# Sequence changes in a helical minibinder against a BURP domain-containing protein

## Sequences and site

The target was a BURP domain-containing protein from Pooideae; the sequence modelled may be only one domain of it. The binder was a minibinder of 77 residues.

Target sequence: MLFLKKSLHVGTVLPEGTMFARAEAPKSNHFSVPLESKYLATILSHFKIPDDSMKAKQVADTLRSCGEQGKKKEPHMCFSSREAMARFATRALGVSRTRAAITRIHGHETPNSMYVVEHITQVSNNVVPCRPMDFPYEVFYCHRPKEVQSLTVQIKGLKDSMPYVTATVICHMNTSGWDKQYFQLLGGERGEPICHYMPHNYIMFY

Starting binder sequence: DPRYRRLMRFLRRNNPVLAEKFARVHRRYRSPEARLLNMLFVLHEFAEENGRGRVAGLVRRVLRLLRYVFLGESDDD

Predicted complex (target, then binder):
């Protein structure tokens, strides 16, 4: 879910259907080969994935994205271990160690319930977000975006005041190159910061 | 919706994985506004992952189709 940064304040009521729904977590696996396209057949064979399936296309696409080296503006890498992700984040941020932030879901979403922002904390302007890729085991794509700001947002039930979500939020501070439809939909001007909630299975290093 | 089907036909021919990501957004969100907004962001992340210069033509075509589907604009060319 995307929103204008200026719209986020304590007391902001979230729209019905704001989804922090849990995605099915991929299972851990002890299989390990380099995340490169030349190992496609090996991976498909090991996991018994048919060559002509959508899953096979997703595996191939993930390996291509992980191995693609040309014309990317920011550092990126794919990882199948949290230790390797943390080491990449340490190097990309130029620090001796990092912390990790995730979106934490405390409660179940109920139909026709309303939710409200209770608290906002600034986290860092220097972050390494990692998102899961479509792959038969857990693989993360990590990158070092520029011109971002991160926040922690505590969200509660409007009526029952029960904790609902502690969300990690990433705000893109330079949207001058973004498609005009973003601003028409959000009721803003091009260049205004746009934020999004990080899904619960993402990991942000800072 | 015949406009959405035209978009998805184009995507399935040209990039089946991006098509599946758009289908996930269409299933997850019910309002047209939420669908368009999240499809724009999926496309933004796709361009990041694939090199913006390399996929610029595909991205431009998909943006035109999104306007056709959600805003009623013409799908010329």
């Amino acid at each position: 879910m995307l929103f204008l940064k200026k719209s986020l304040h304590v007391g902001t009521v979230l729209p019905e259907g704001t989804m922090f729904a849990r995605a099915e977590a991929p299972k851990s696996n002890h299989f390990s080969v380099p995340l490169e396209s030349k190992y496609l057949a090996t991976i498909l064979s090991h996991f018994k994935i048919p060559d002509d399936s959508m899953k096979a296309k997703q595996v191939a696409d993930t390996l291509r994205s992980c191995g693609e080296q040309g014309k990317k503006k920011e550092p990126h890498m794919c990882f199948s271990s949290r230790e390797a992700m943390a080491r990449f984040a340490t190097r990309a941020l130029g620090v001796s160690r990092t912390r990790a932030a995730i979106t934490r879901i405390h409660g179940h979403e109920t139909p026709n319930s309303m939710y409200v922002v209770e608290h906002i904390t600034q986290v860092s302007n220097n972050v390494v977000p990692c998102r899961p890729m479509d792959f038969p085991y857990e693989v993360f794509y990590c990158h070092r975006p520029k011109e971002v700001q991160s926040l922690t947002v505590q969200i509660k039930g409007l009526k029952d005041s029960m904790p609902y979500v502690t969300a990690t939020v990433i705000c893109h501070m330079n949207t001058s190159g973004w498609d005009k439809q973003y601003f028409q939909l959000l009721g803003g001007e091009r260049g205004e910061p746009i934020c999004h909630y990080m899904p619960h299975n993402y990991i942000m290093f800072y | 919706d015949p406009r959405y089907r035209r978009l998805m036909r184009f995507l399935r021919r040209n990039n089946p994985v991006l098509a599946e990501k758009f289908a996930r957004v269409h299933r997850r969100y019910r309002s047209p506004e939420a669908r368009l907004l999240n499809m724009l962001f999926v496309l933004h992340e796709f361009a990041e992952e694939n090199g913006r210069g390399r996929v610029a033509g595909l991205v431009r075509r998909v943006l035109r189709l999104l306007r056709y589907v959600f805003l009623g604009e013409s799908d010329d060319d």

All structures and binding outcomes described here were computed, not measured, and none should be read as an experimental finding.

In the starting model, three binder helices lay against the target. Helix 2 met a target helix: P16 and V17 touched K57, V17 also reached Q58 and D61, and E20 lay against M54. Further along, R24 formed a salt bridge with target D134, and R28 hydrogen-bonded to the backbone of M19 in a target loop. Helix 3 ran across the middle of the site. Its nonpolar residues L36, L37, L40 and F41 covered a patch that included L2, Y182, L185 and L186, while E45 and E49 both paired with target R131. Helix 4 added smaller contacts, L63 with D179 and L71 with Q181. The site was therefore mixed, with a greasy centre and charged target residues at its edges.

Each variant below was built on the template, meaning the best predicted design up to that point. A variant's substitutions entered the template only if it was the better predicted binder.

## Variants

### E48->D/L63->F

The first variant shortened an acidic residue on helix 3 and replaced a leucine on helix 4 with phenylalanine. It was predicted to improve binding, and both substitutions were carried into the template. E48 had only skirted target K72, whereas D48 formed salt bridges with K72 and R131 and a backbone hydrogen bond to K72, despite lying near the like-charged E74. At position 63, contact with D179 widened to include Q181, Y182 and L185. The binder also shifted on the target, bringing S31 into a hydrogen bond with the backbone of E16. The new acid-base pairs may have helped, but the two substitutions arrived together and their effects could not be separated.

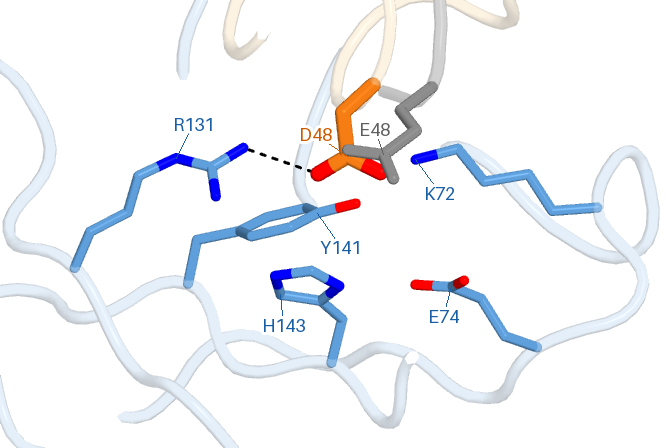
Close-up of E48->D with target residues K72, E74, R131, Y141 and H143; the old side chain is gray, the new one orange and the target blue. These views use one predicted model apiece and draw its polar contacts as dashes; the text goes by what most predictions agree on, which may be fewer bonds.

### D48->E

Position 48 was then returned to glutamate, with F63 left in place. Predicted affinity decreased, so the template kept D48. The glutamate lost the aspartate's contacts with K72 and R131 and came only to the fringe of Y141 and H143. The pose shifted again: L37 gained contact with L2, but S31 lost its hydrogen bond to the backbone of E16. Because both residues are acidic, charge alone cannot account for the difference; the extra length of glutamate may have suited this pose less well.

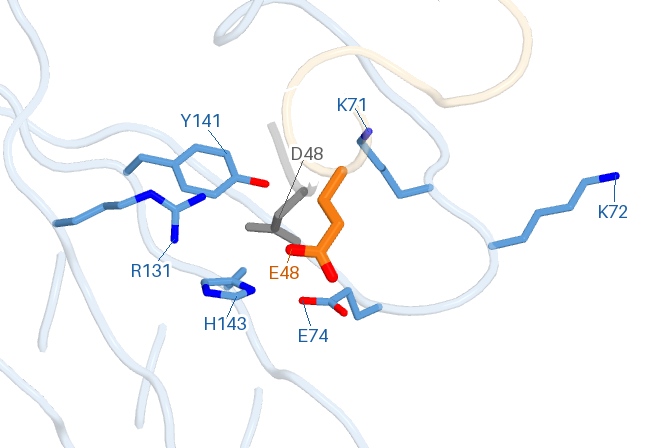
Close-up of D48->E with target residues K71, K72, E74, R131, Y141 and H143.

### S31->H/R67->D

This variant placed histidine in the loop before helix 3 and reversed the charge at position 67 on helix 4. Computed binding was about level with the template, which stayed as it was. S31 had hydrogen-bonded to the backbone of target E16; H31 instead lay against E16 and G17 and hydrogen-bonded to N112. R67 had hydrogen-bonded to Q181 and Q184 and rested on Q181 and L185, but the shorter D67 merely approached Q184 and L185. New contacts at H31 may have offset those lost at position 67, although the pair does not show this directly.

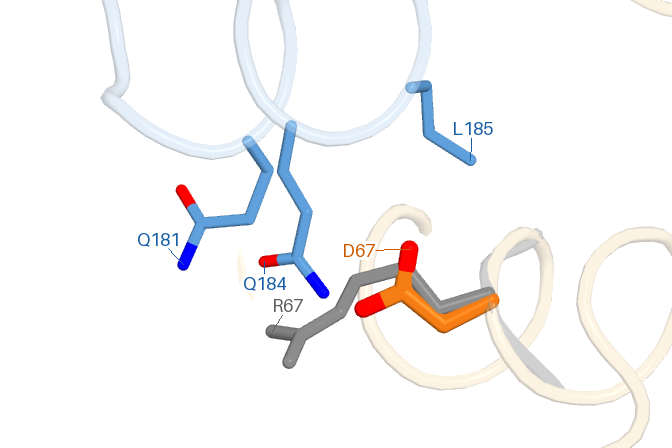
Close-up of R67->D with target residues Q181, Q184 and L185.

### P16->I

Here the proline at the start of helix 2 became isoleucine. The variant was a far poorer predicted binder, and P16 was retained. The result ran against the local contacts: P16 had touched only K57, while I16 met M54, K57, Q58 and D61 and made a backbone hydrogen bond to D61. The whole pose moved, however. V17 lost K57, E20 lost M54, S31 lost the backbone of E16, and binder K21 came close to the like-charged R131. That repulsion may have contributed, but the contacts do not fully explain so large a fall.

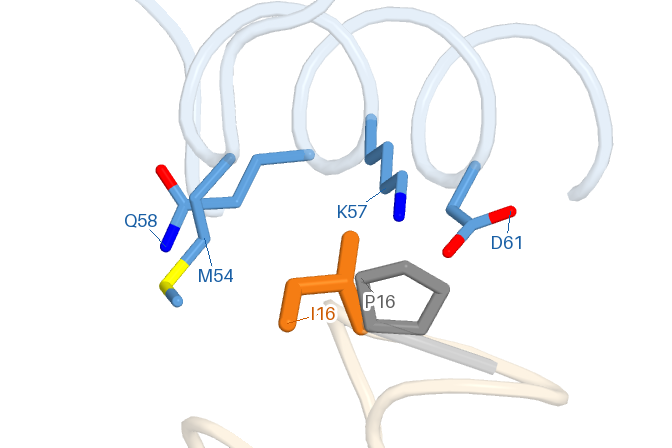
Close-up of P16->I, with the old binder laid onto the new pose, and target residues M54, K57, Q58 and D61.

### R54->V/R60->Y

Two arginines on helix 4 were replaced, one by valine and one by tyrosine. The pair was predicted to impair binding severely, and neither substitution was kept. R54 had formed a salt bridge with target E68, and V54, which has no charge, made no lasting contact. Y60, by contrast, settled against Q181, which R60 had only grazed. Elsewhere, L66 lost L185. The missing charge pair is a possible contributor, but the variant does not isolate it, and these modest contact changes do not account for the size of the drop.

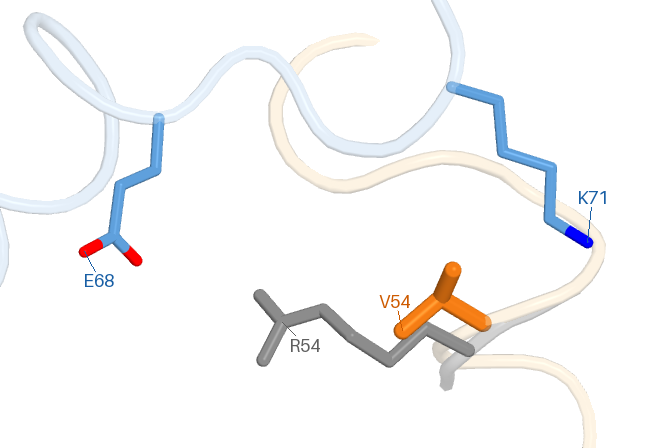
Close-up of R54->V with target residues E68 and K71.

### D48->Q/R60->S

Glutamine at position 48 was combined with serine at position 60. Computed binding was essentially unchanged, and the template was not altered. Q48 gave up the salt bridges with K72 and R131 and the backbone hydrogen bond to K72, but it hydrogen-bonded to R131 and lay against H143. S60, like R60 before it, stayed at the margin of Q181. Removing the negative charge also removed the repulsion from target E74, which may have balanced part of what was lost.

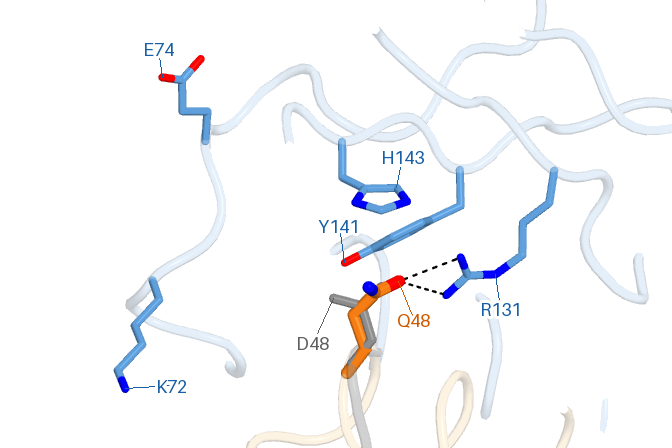
Close-up of D48->Q with target residues K72, E74, R131, Y141 and H143.

### E45->N

On helix 3, E45 was replaced by the shorter, neutral asparagine. Predicted affinity held steady, and E45 remained in the template. The glutamate had formed a salt bridge with target R131 and a hydrogen bond with Y202, touching both residues. N45 kept only its contact with R131. The visible loss would suggest weaker binding, yet none was predicted. D48 still paired with R131, which may have softened the effect.

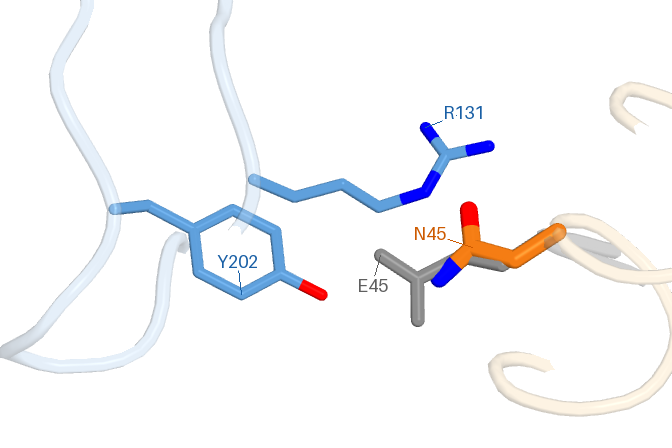
Close-up of E45->N with target residues R131 and Y202.

### R67->Y

Tyrosine was next placed at position 67 on helix 4. This variant matched the template in predicted binding and did not replace it. R67's hydrogen bonds to Q181 and Q184 disappeared, while Y67 kept contact with L185. L66 moved off L185, but L40 and H44 both gained contact with Y182, and H44 added a backbone hydrogen bond there. The nonpolar ring of tyrosine resting on a leucine may have made up for some of the lost polar contacts.

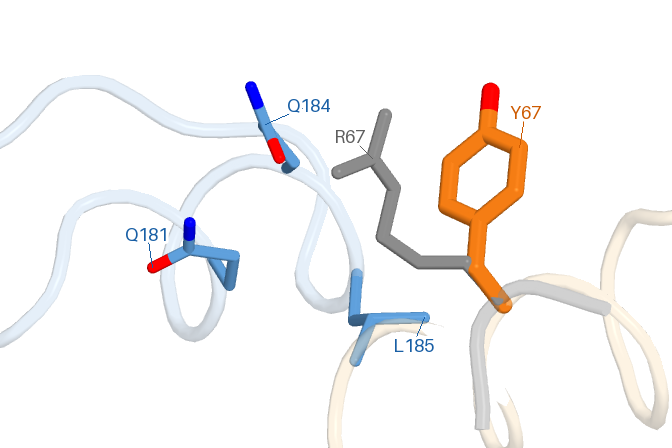
Close-up of R67->Y with target residues Q181, Q184 and L185.

### Y29->F/A34->L

This variant removed a hydroxyl group in the loop after helix 2 and enlarged a small residue on helix 3. No appreciable change in binding was predicted, so Y29 and A34 stayed. Y29 had touched T18 and M19 and hydrogen-bonded to the backbone of M19; F29 could not form that bond and only brushed E16, G17 and M19. L34 made firm contact with P15 and E16, which A34 had scarcely reached. S31 lost its hydrogen bond to the backbone of E16. The larger nonpolar surface at position 34 may have offset the lost polar contacts.

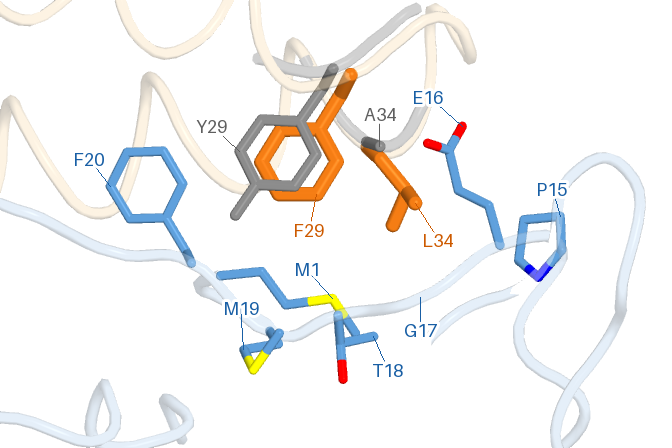
Close-up of Y29->F and A34->L with target residues M1, P15, E16, G17, T18, M19 and F20.

### V17->T/F41->Y

Two residues were exchanged for polar ones of similar size, V17 on helix 2 and F41 on helix 3. The variant was predicted to bind about as well as the template, which did not change. T17 kept V17's contacts with K57, Q58 and D61 and added a hydrogen bond to D61. Y41 stayed against M1, L2, H196 and P199 and hydrogen-bonded to H196, but lost Y202. D48 also lost its salt bridge with K72. Similar size probably allowed both residues to keep most of their contacts, while the new hydrogen bonds brought no predicted gain.

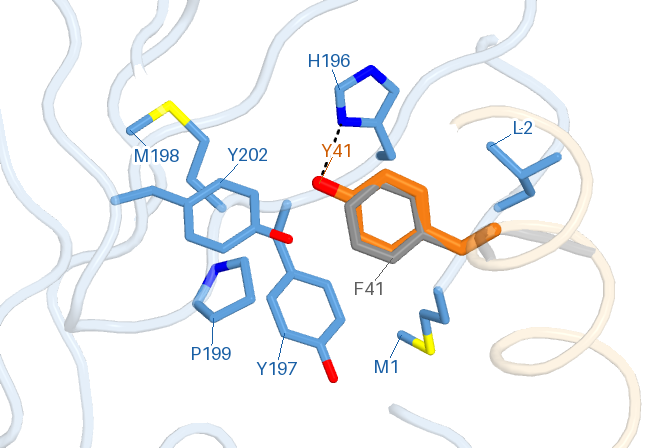
Close-up of F41->Y with target residues M1, L2, H196, Y197, M198, P199 and Y202.

### L37->Q/D48->E

Glutamine replaced L37 on helix 3, and glutamate was placed at position 48 again. Predicted affinity was practically the same as the template's, and neither substitution was adopted. Q37 kept contact with M1 and the hydrogen bond between its own backbone and that of L2, and it also touched L2. E48 lost K72 but, unlike in the earlier D48->E variant, kept a salt bridge with R131, still near the like-charged E74. H44 exchanged contacts with H172 for one with Y182. The retained pairing with R131 may explain why glutamate cost less here, though the change at position 37 clouds the comparison.

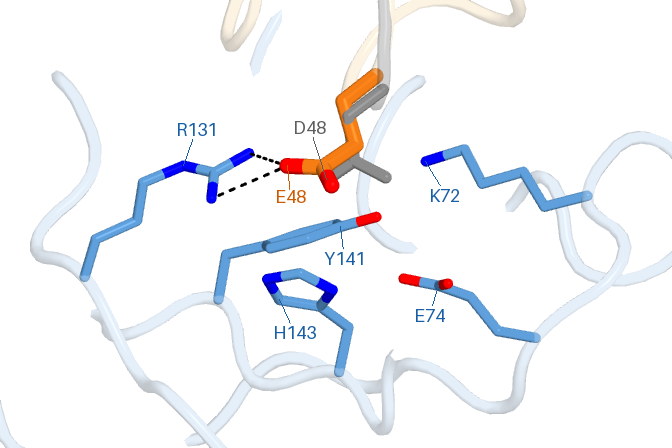
Close-up of D48->E with target residues K72, E74, R131, Y141 and H143.

### L37->V

Valine was then tested alone at position 37. Computed binding neither rose nor fell appreciably, and L37 was retained. Like leucine, valine touched M1 and kept the backbone-to-backbone hydrogen bond with L2. It is smaller but still nonpolar, which probably explains why so little changed.

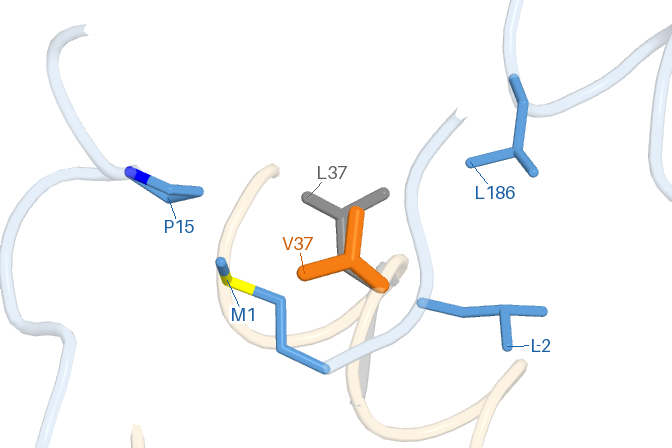
Close-up of L37->V with target residues M1, L2, P15 and L186.

### F63->L

The phenylalanine on helix 4 was returned to leucine, with D48 left in place. This was a better predicted binder, and L63 entered the template. Leucine kept the contacts with D179, Q181 and Y182 and gave up only L185. Around it, L40 gained Y182 and R60 formed a backbone hydrogen bond to Q181, although D48 lost its backbone hydrogen bond to K72. The smaller side chain may have let its neighbours sit closer to the target. As a single substitution, it showed that the wider reach of phenylalanine was not an advantage beside D48.

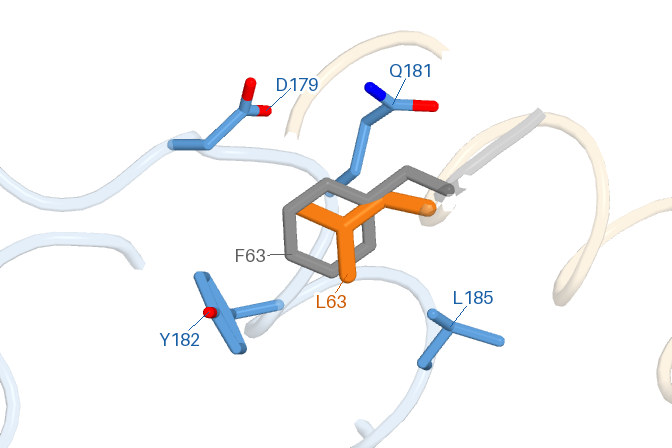
Close-up of F63->L with target residues D179, Q181, Y182 and L185.

### L37->G/R54->Q

Glycine removed the side chain at position 37, while glutamine took the place of R54 on helix 4. The pair was predicted to bind on a par with the template, which was left unchanged. G37 lost contact with M1 but kept the backbone hydrogen bond with L2. Q54 gave up the salt bridge with target E68 and rested on K71. R54 had also sat near the like-charged R64 and K71, so removing its charge may have relieved some repulsion while costing the salt bridge.

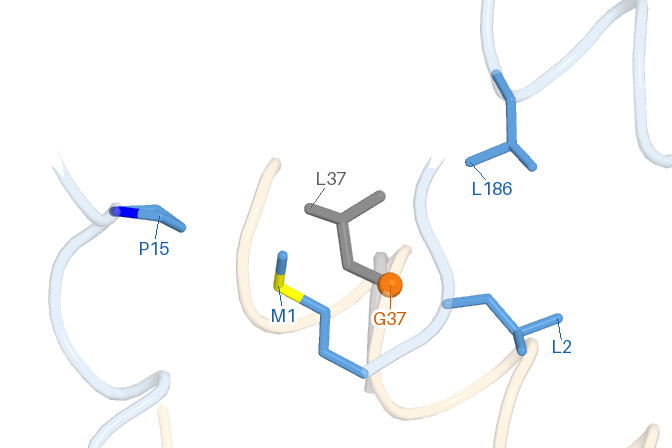
Close-up of L37->G with target residues M1, L2, P15 and L186.

### R28->W/L37->F

Two large aromatic residues were introduced, tryptophan on helix 2 and phenylalanine on helix 3. Predicted affinity decreased sharply, and the template kept R28 and L37. R28 had touched M19 and R22 and hydrogen-bonded to the backbone of A21, while L37 had met M1 and L2. The variant's placement on the target was too uncertain for its new contacts to be trusted. The added bulk may have been poorly accommodated, but the pair does not show which residue was responsible.

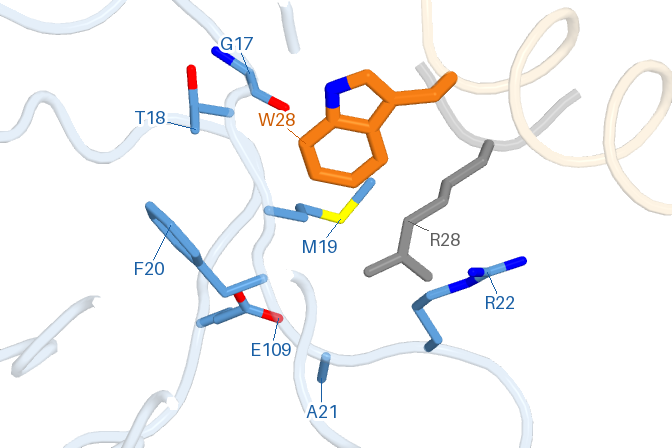
Close-up of R28->W, with the variant laid onto the earlier design's pose, and target residues G17, T18, M19, F20, A21, R22 and E109.

### A34->L

Leucine at position 34 was now tried by itself. It had no noticeable effect on predicted binding, and A34 stayed. L34 gained contact with P15, G17 and T18, but S31 lost its hydrogen bond to the backbone of E16 and H44 lost L2. The extra nonpolar contact was probably offset by these losses nearby.

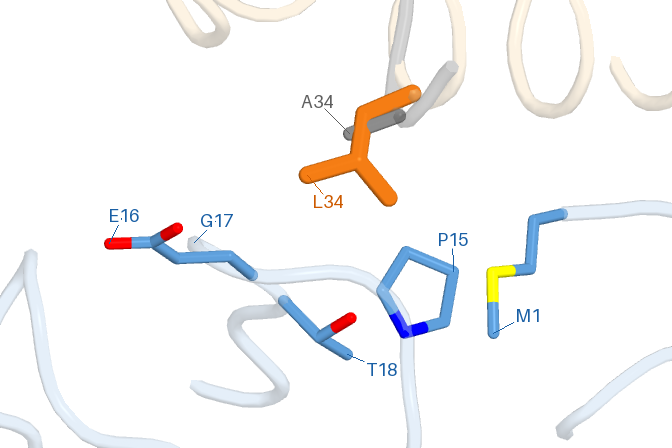
Close-up of A34->L with target residues M1, P15, E16, G17 and T18.

### V17->E/R28->K

This variant put an acid at position 17 and exchanged arginine for lysine at position 28, both on helix 2. Computed binding remained close to the template's, and neither substitution was carried forward. E17 kept Q58 and D61 but lost K57, and its charge lay near two target acids, D61 and D134. K28 still touched M19 but lost R22 and the hydrogen bond to the backbone of A21. Lysine keeps arginine's positive charge, which may have limited the cost at position 28; the contacts do not show why the acid at position 17 was tolerated.

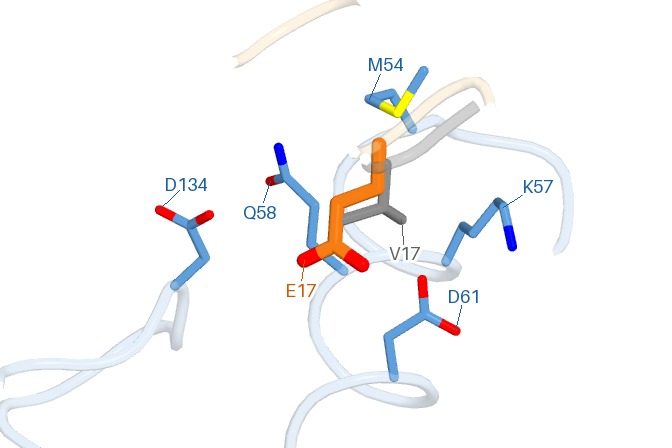
Close-up of V17->E with target residues M54, K57, Q58, D61 and D134.

## The final design

The best predicted design was the template carrying D48 and L63. Since L63 was also the starting residue, it differed from the starting design only by E48->D, and it was predicted to bind far better. In its model, D48 formed a salt bridge with R131 while remaining near E74.

Final binder sequence: DPRYRRLMRFLRRNNPVLAEKFARVHRRYRSPEARLLNMLFVLHEFADENGRGRVAGLVRRVLRLLRYVFLGESDDD

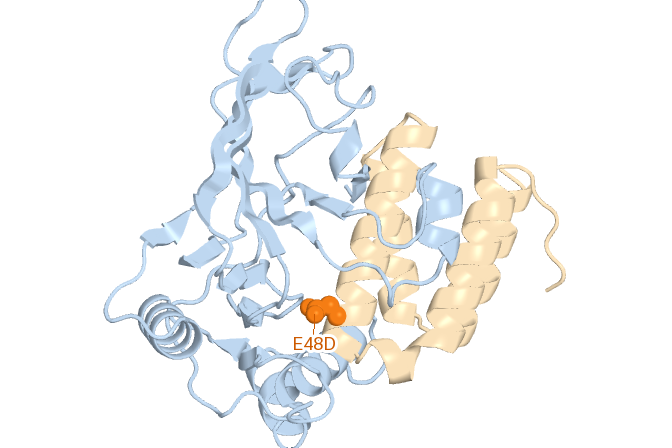
The whole final complex, with the target in pale blue, the binder in pale orange and the side chains that differ from the start as orange spheres.

## What this target wants from a binder

The predictions favor a short acidic side chain at position 48, facing target K72 and R131. Aspartate was clearly favored over glutamate in the starting background, and also when F63 was present. The preference is not absolute: glutamate with Q37, and glutamine with S60, were predicted to do about as well as aspartate. E45 and E49 also paired with R131 in the final model, but asparagine was tolerated at position 45, and position 49 was never varied.

Along the nonpolar centre, leucine is favored over phenylalanine at position 63, so more contacts there did not mean better predicted binding. Position 37 is permissive: valine alone changed little, as did glutamine and glycine in pairs, perhaps because the backbone hydrogen bond with L2 survived each time. F41 accepted tyrosine alongside T17. L36, L40 and H44 also line this region in the final model, but were not tested.

On helix 2, proline is strongly favored over isoleucine at position 16. Position 17 tolerated threonine and glutamate, each in a pair. At position 28, lysine was tolerated beside E17, whereas tryptophan is best avoided together with F37, with the blame unassigned. Leucine at position 34 brought no predicted benefit.

On helix 4, position 67 tolerated tyrosine alone and aspartate in a pair. The combination of V54 and Y60 is one to avoid, although Q54 and S60 were each tolerated in other pairs, so a salt bridge with E68 does not appear essential. Overall, the predictions favor a compact acid facing the basic edge, moderately sized nonpolar residues over the centre, and caution with bulky replacements that add contacts but may disturb the pose.